# Antibody Fv design against a Lachnospiraceae HEAT repeat protein

Target, a HEAT repeat protein from Lachnospiraceae: MFGSKEASEDKLKKMVEKGKWDKLRKQYLDSDKTTQVALAKACAASRNDGSVNILTSLLEVDDVDVKIAAVTSLGEVGDDHVTALIRQLSVKTPADQTELKAAITKALEKIVERA

Starting Fv, numbered sequentially along each chain: VH: EVQLVESGGGLVQPGGSLRLSCAASGFTFSKYYMNWVRQAPGKGLEWVGEIKSKAAGYTTHYAESVKGRFTISRDDSKNSLYLQMNSLKTEDTAVYYCARGGVTLNGLELPLFPFDPWGQGTTVTVSS VL: DIVMTQTPLSLSVTPGQPASISCKSSQSLLDRNEGLPLNWVLQKPGQSPQRLIYEASVRASGVPDRFSGSGSGTDFTLKISRVEAEDVGVYYCMQSYDGVTFGQGTKLEIK

Structure prediction before any mutation:
Amino acid sequence: MFGSKEASEDKLKKMVEKGKWDKLRKQYLDSDKTTQVALAKACAASRNDGSVNILTSLLEVDDVDVKIAAVTSLGEVGDDHVTALIRQLSVKTPADQTELKAAITKALEKIVERA
Amino acid sequence: EVQLVESGGGLVQPGGSLRLSCAASGFTFSKYYMNWVRQAPGKGLEWVGEIKSKAAGYTTHYAESVKGRFTISRDDSKNSLYLQMNSLKTEDTAVYYCARGGVTLNGLELPLFPFDPWGQGTTVTVSS
Amino acid sequence: DIVMTQTPLSLSVTPGQPASISCKSSQSLLDRNEGLPLNWVLQKPGQSPQRLIYEASVRASGVPDRFSGSGSGTDFTLKISRVEAEDVGVYYCMQSYDGVTFGQGTKLEIK
């Protein structure tokens, strides 16, 4: 009965909108890549600290597509308090991961304009 | 849309003065550093200087070729950038562009690429 | 002052062929938690300069993926995998590490 669950982005988005943060983290945060990408995208539906915390946890996943989805959603919902974390991701990102570097910079641009 | 529009260019004699303006719209002007860049006829781009944001203390930096003669200022309430040019020389003849620069947030200078957008330029001709 | 040296200063390229522009800085351009401060701008004939590549490798909005940037330290490269007629213009690298300086420009023409 333990282990990660799989879910669609639409299901996860409804849970985000309802603020089911503990359930989201416990059931989906340590799931397969496809579900982690869906979770990252779903977290863009809320600016609550619960979304931001899940997104920053997803940045630690060793998968470039998960990192892109998570940082993109942080650009939509993060505030100026996460900018140092996003910058540190950029510094650690290899130069040949140009898509991730682009997503990071665009997320910072969105946060700056919103702040 | 994000826009920059320069004005105030013209013909001036050596030793004269001229003030250029750059009107900004479509973004939060006060958060960004701003730059002046010039291009002499048939030549490449030459940075003139920058002015930082309020959060970074409005500090200014200039290329050596213009230090002591040019002054950059800004008025955030008018979304406007200015270049005061004194003691003009014939080598100051150029198209002058303004360009949006970087930003400081939470004490970090963020490397949001400077020089996007650029204005359309205003022409300064320094001639006897 | 950091000197930016571009090579070649002029390129004449058959459409569909690749192009490569080198940019070397007189000092290492380090990422100081602020991004790699090497940028490329394009000035098309009769137009203002426009942003092309920033942080050495990040394409600006609307820039086709046939453009790519790379490099670190003192050595940087802009590549166009398949040149098109709309790519004509002058390409400048620029550093924003200590003040701002531009390379001399590389004029791209179609054969």

All structures and binding changes here are computed predictions, not measurements.

## Mutant 1

The starting design, the first reference, receives VL N33->D and VL E34->G in CDR-L1. VL N33 rests against target V91, and VL E34 grazes target R87. Put simply, the pair is predicted to make the Fv stick more tightly, and it is carried forward. Both new residues touch the target only lightly. VL Y54 gains contact with target E109, while bonds to target E113 and R87 are lost, so the contacts do not readily explain the gain.

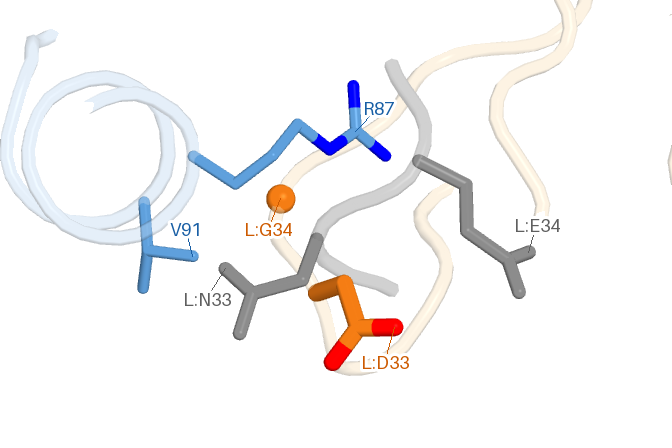
VL N33->D and E34->G near target R87 and V91, with the old binder laid onto the new pose (old side chains gray, new orange, target blue). Here and below, any dashes link polar atoms that lie close in one sampled model; the text follows the consensus of the predictions, so the two can differ.

## Mutant 2

VH P111->Y changes a CDR-H3 residue without stable contacts, VL G34->M a glycine skimming target S90, V91 and K101, and VL R59->Q a CDR-L2 residue whose backbone bonds to target K106. The verdict is reduced predicted binding, so the reference stays. VL M34 reaches target R87, S90 and L108, but VL Q59 loses the backbone bond. Added contact evidently need not help.

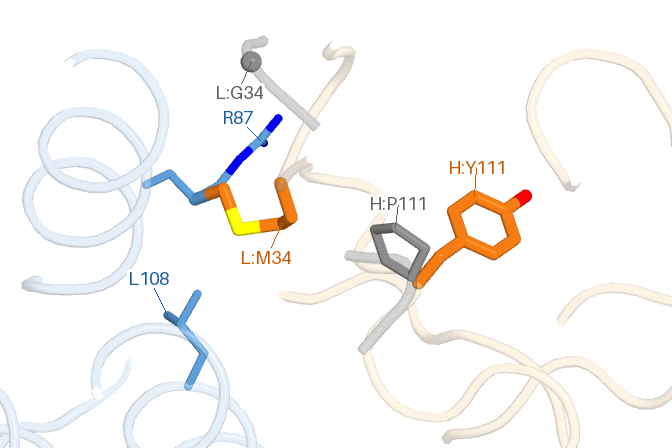
VL G34->M and VH P111->Y with target R87 and L108, the old binder laid onto the new pose.

## Mutant 3

VH L110->E replaces a CDR-H3 leucine lying against target R87, and VL G34->R enlarges the lightly touching glycine. Following these replacements, predicted binding is reduced. No reliable pose emerges, so the cause is unclear.

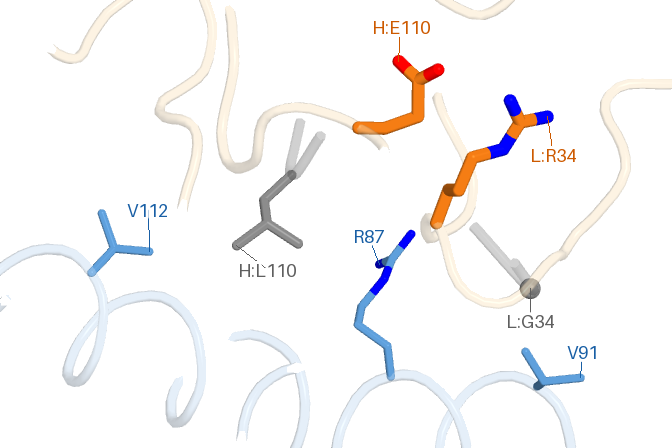
VL G34->R and VH L110->E laid onto the reference pose, with target R87, V91 and V112.

## Mutant 4

VH L105->I and VH N106->L alter CDR-H3, where the leucine touches target D80, V112 and A115 and the asparagine bonds to the target D80 backbone. With both in place, predicted binding stays about level, and neither is kept. VH I105 loses target A115, VH L106 lies against target D80 and H81, and VL D31 gains a salt bridge to target R87. Gains and losses may cancel.

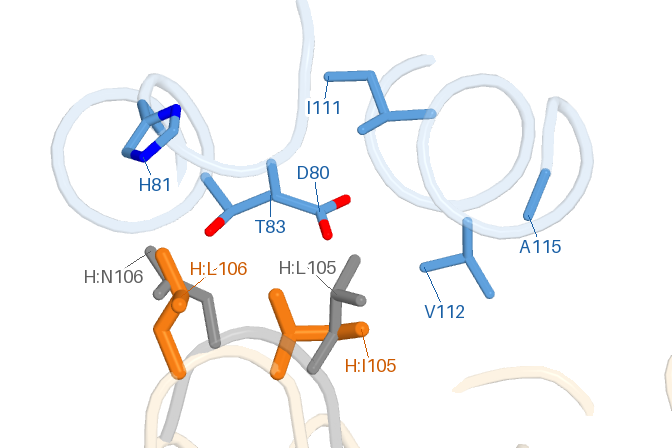
VH L105->I and N106->L beside target D80, H81, V112 and A115.

## Mutant 5

VH L110->E comes with VL D33->P and VL V58->E. The old residues respectively contact target R87, brush target R87 and V91, and cover target A102. Taken together, the replacements worsen predicted binding greatly. The pose is too uncertain to show why.

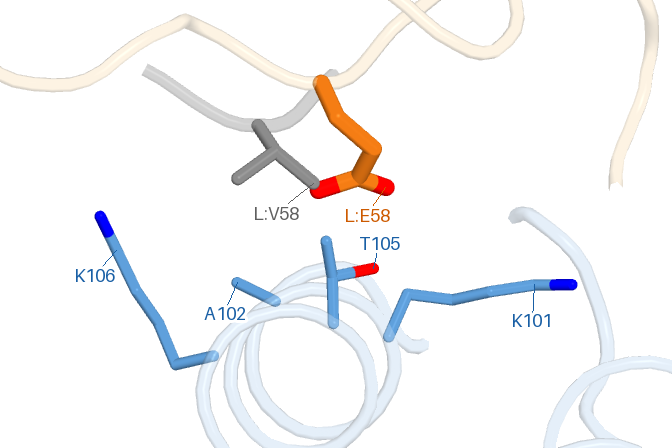
VL V58->E with target K101, A102, T105 and K106.

## Mutant 6

VH P114->G and VL P37->L remove prolines from CDR-H3 and CDR-L1, neither in lasting contact with the target. In short, the Fv is expected to stick more tightly, and this mutant becomes the reference. The new residues also lack stable contacts, but VH Y32 meets target V112, VH F113 meets target T105, and VH L112 trades target L108 for R87. Removing the prolines' backbone constraints may let the loops settle better.

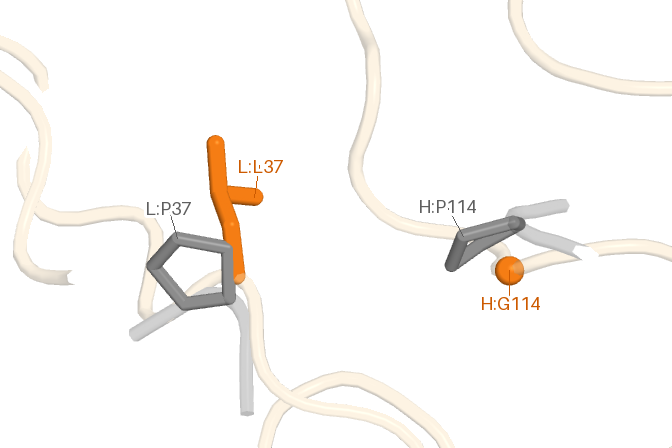
VH P114->G and VL P37->L, with no target residue close enough to draw.

## Mutant 7

VH N106->H replaces a residue touching target D80, and VL D31->Y one that forms a salt bridge with target R87. The computed verdict is reduced binding. VH H106 hydrogen-bonds to target D80, but VL Y31 finds no steady partner, VH L105 loses target A115, and VH L112 loses target R87. Disturbed CDR-H3 packing may outweigh the new bond.

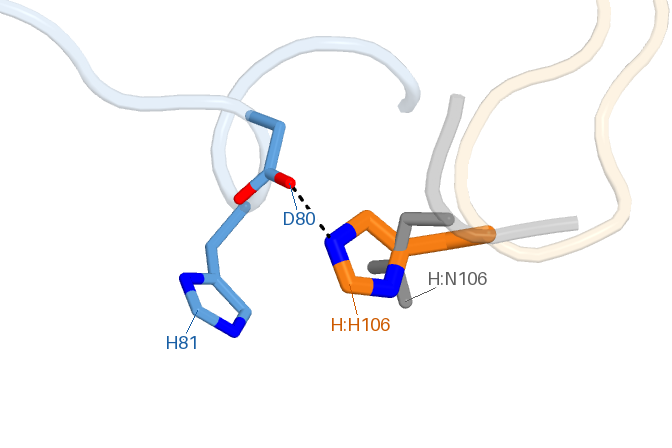
VH N106->H beside target D80 and H81.

## Mutant 8

VL G35->W enlarges a glycine grazing target R87, and VL Y54->K replaces a framework tyrosine that covers target T105 and bonds to target E109. Following these changes, modelled binding is sharply reduced. VL W35 reaches target S90 and L108, and VL K54 forms a salt bridge with target E109, yet VH Y32, L105 and L110 all lose contacts. The missing ring or the added bulk may unseat VH.

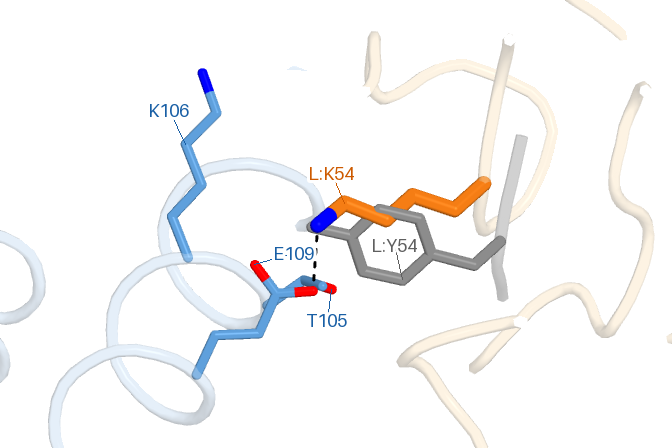
VL Y54->K beside target T105, K106 and E109.

## Mutant 9

VH Y32->R changes a CDR-H1 residue lying against target V112, and VL D33->T one lying against target R87. With these in place, predicted binding stays roughly level, and the reference stands. VH R32 still touches target V112, and VL T33 hydrogen-bonds to target R87. Keeping the same partners probably explains the tolerance.

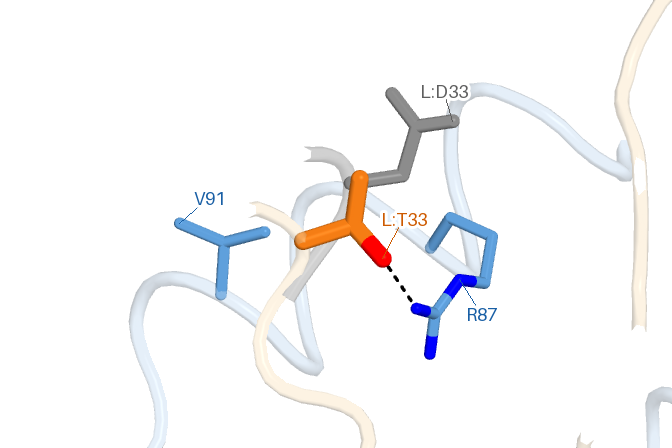
VL D33->T beside target R87 and V91.

## Mutant 10

VH V103->F in CDR-H3 joins VL D31->W and VL R32->K. The valine touches target V112, the aspartate pairs with target R87, and the arginine has no stable partner. Put simply, the model has this Fv sticking more tightly, and it becomes the reference.

VH F103 spans target L108, E109 and V112, the pose shifts, and VH T28 and Y32 gain hydrogen bonds to target E113, though some packing is lost elsewhere. Neither new VL residue holds a contact. The ring's broader cover of a partly hydrophobic helix face is the likeliest cause, but it is not tested alone.

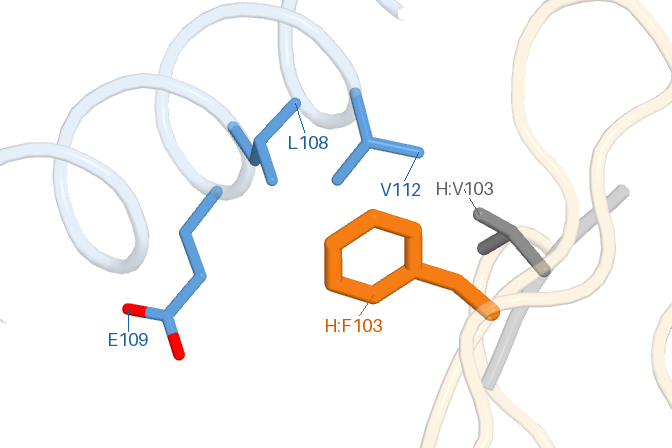
VH V103->F beside target L108, E109 and V112.

## Mutant 11

VH Y32->N and VH N106->K replace residues bonded to target E113 and the target D80 backbone respectively, while VL G34->E restores glutamate where glycine brushes target V91. The verdict is much weaker predicted binding. VH K106 and VL E34 form salt bridges with target D80 and R87, but VH N32 disengages, the pose shifts, and VH T28 and K31 lose bonds to target E113 and V112. New charge pairs apparently cannot offset the disturbed CDR-H1 grip.

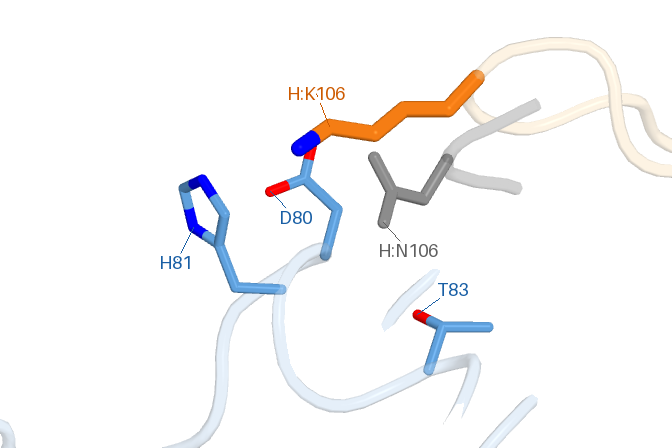
VH N106->K beside target D80, H81 and T83.

## Mutant 12

VH F103->W enlarges the ring over target L108, E109 and V112, and VL E55->M removes a CDR-L2 salt bridge to target R87. After these replacements, predicted binding is greatly reduced. The model cannot place the Fv reliably, so crowding and the lost charge are only possible explanations.

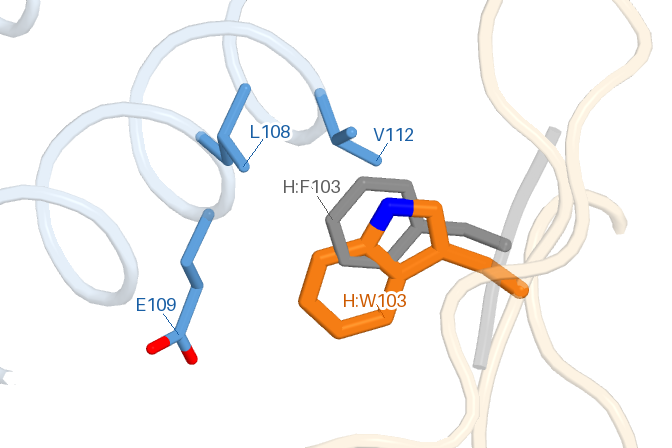
VH F103->W with target L108, E109 and V112.

## Mutant 13

VL G34->R and VL S57->A change residues in glancing contact, the first with target V91 and the second with target A95, T98 and K101. With both in place, predicted binding falls. VL R34 presses against target V91, VL A57 remains peripheral, and VL E55 switches its salt bridge from target R87 to K101. A new positive charge near target R87 may disturb its pairing.

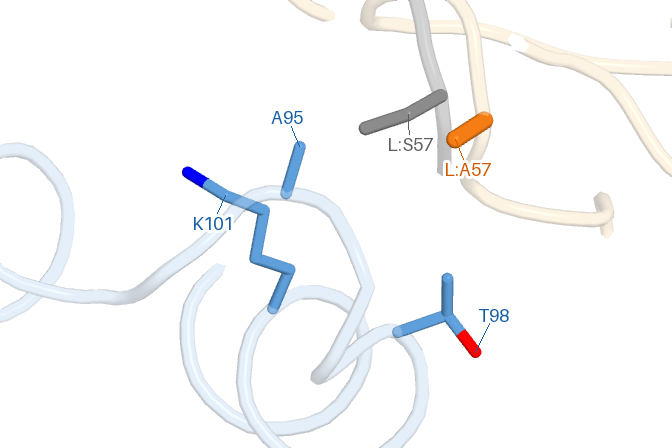
VL S57->A beside target A95, T98 and K101.

## Mutant 14

Consider VH F103->W with VL Y54->W, where the phenylalanine covers target L108, E109 and V112 and the tyrosine touches and bonds to target T105. The pair worsens predicted binding severely. No trustworthy pose results, but tryptophan may be too large for either or both sites.

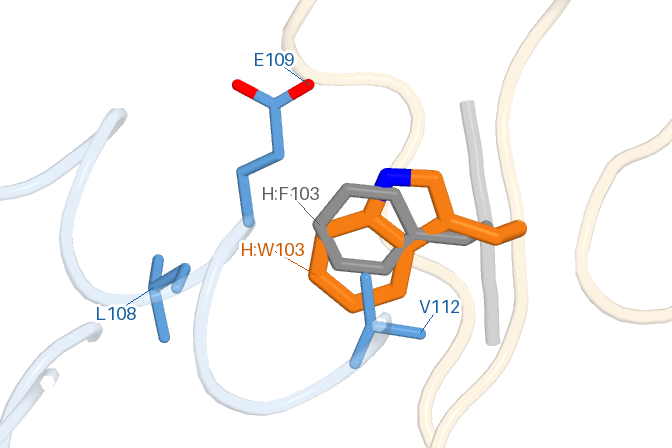
VH F103->W near target L108, E109 and V112.

## Mutant 15

VH T28->Y and VH N106->F replace hydrogen-bond partners of target E113 and D80 respectively, and VL G34->M replaces the glycine beside target V91. Simply put, this Fv is predicted to stick far less tightly. VH Y28 lies against target E113, VH F106 against target D80 and A115, and VL M34 against target R87, while VH K31, L105 and L108 lose contacts. Bulk seems a poor substitute for the lost bonds and close fit.

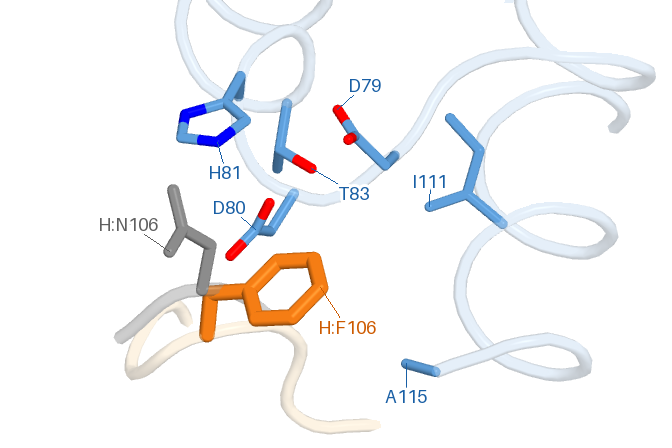
VH N106->F beside target D80, H81 and A115.

## Mutant 16

VH Y32->S shortens a partner of target E113, VH L105->V shortens a residue touching target D80, T83, I111 and V112, and VL V100->I changes a CDR-L3 residue without stable contacts. The verdict is greatly reduced predicted binding. VH S32 and VL I100 hold no contacts, and VH V105 keeps only target D80 and V112. The pose shifts, and VH T28 and K31 lose bonds as in mutant 11, again suggesting that the CDR-H1 grip matters.

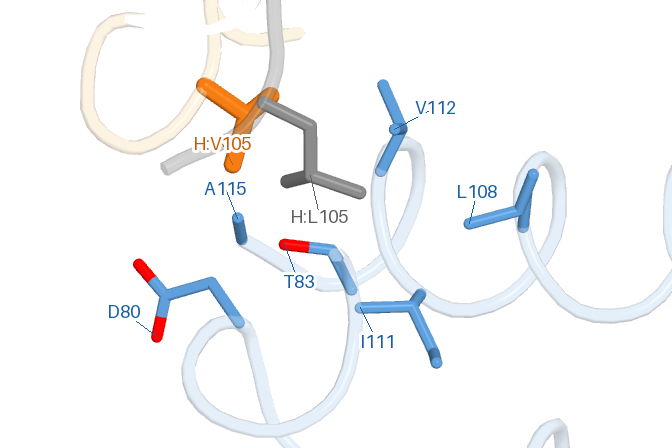
VH L105->V beside target D80, T83, I111 and V112.

## What the target wants

The best design is mutant 10, which also carries the replacements of mutants 1 and 6. It has a confidently modelled interface and is predicted to bind far better than the start.

Final Fv: VH: EVQLVESGGGLVQPGGSLRLSCAASGFTFSKYYMNWVRQAPGKGLEWVGEIKSKAAGYTTHYAESVKGRFTISRDDSKNSLYLQMNSLKTEDTAVYYCARGGFTLNGLELPLFGFDPWGQGTTVTVSS VL: DIVMTQTPLSLSVTPGQPASISCKSSQSLLWKDGGLLLNWVLQKPGQSPQRLIYEASVRASGVPDRFSGSGSGTDFTLKISRVEAEDVGVYYCMQSYDGVTFGQGTKLEIK

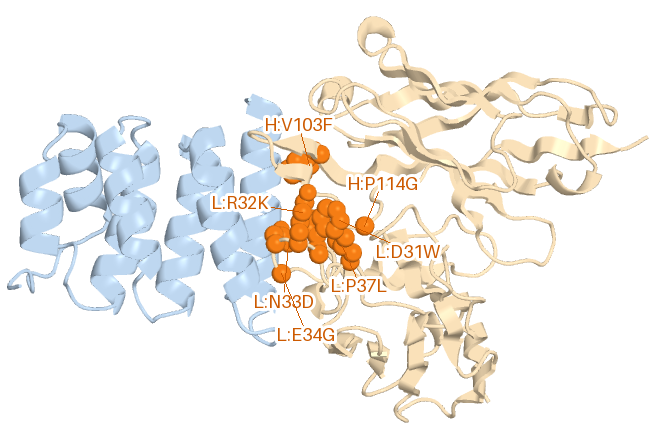
The final complex, with the target pale blue, the binder pale orange and side chains that differ from the start as orange spheres.

The predictions favor a hydrophobic CDR-H3 lying across the target's helices. Phenylalanine at VH 103 covers target L108, E109 and V112, and a leucine-sized residue suits VH 105, by target D80 and V112. VH L108 covers target T83 and A84, VH L110 and L112 meet target R87, and VH F113 meets target T105.

Around this core they favor polar anchors: VH T28 and Y32 bonding to target E113, VH K31 and N106 to the target backbone, VL Y54 to target T105, and acidic VL D33 and E55 pairing with target R87. They also favor keeping VL V58 against target K101 and A102, glycine at VL 34, and removing the prolines at VH 114 and VL 37.

The predictions argue against tryptophan at VH 103, glutamate at VH 110, short side chains at VH 32, large ones at VL 34, and replacing VL Y54. Every mutant combines replacements, so these preferences are inferred. New salt bridges or extra packing often fail to improve predicted binding when existing anchors are displaced.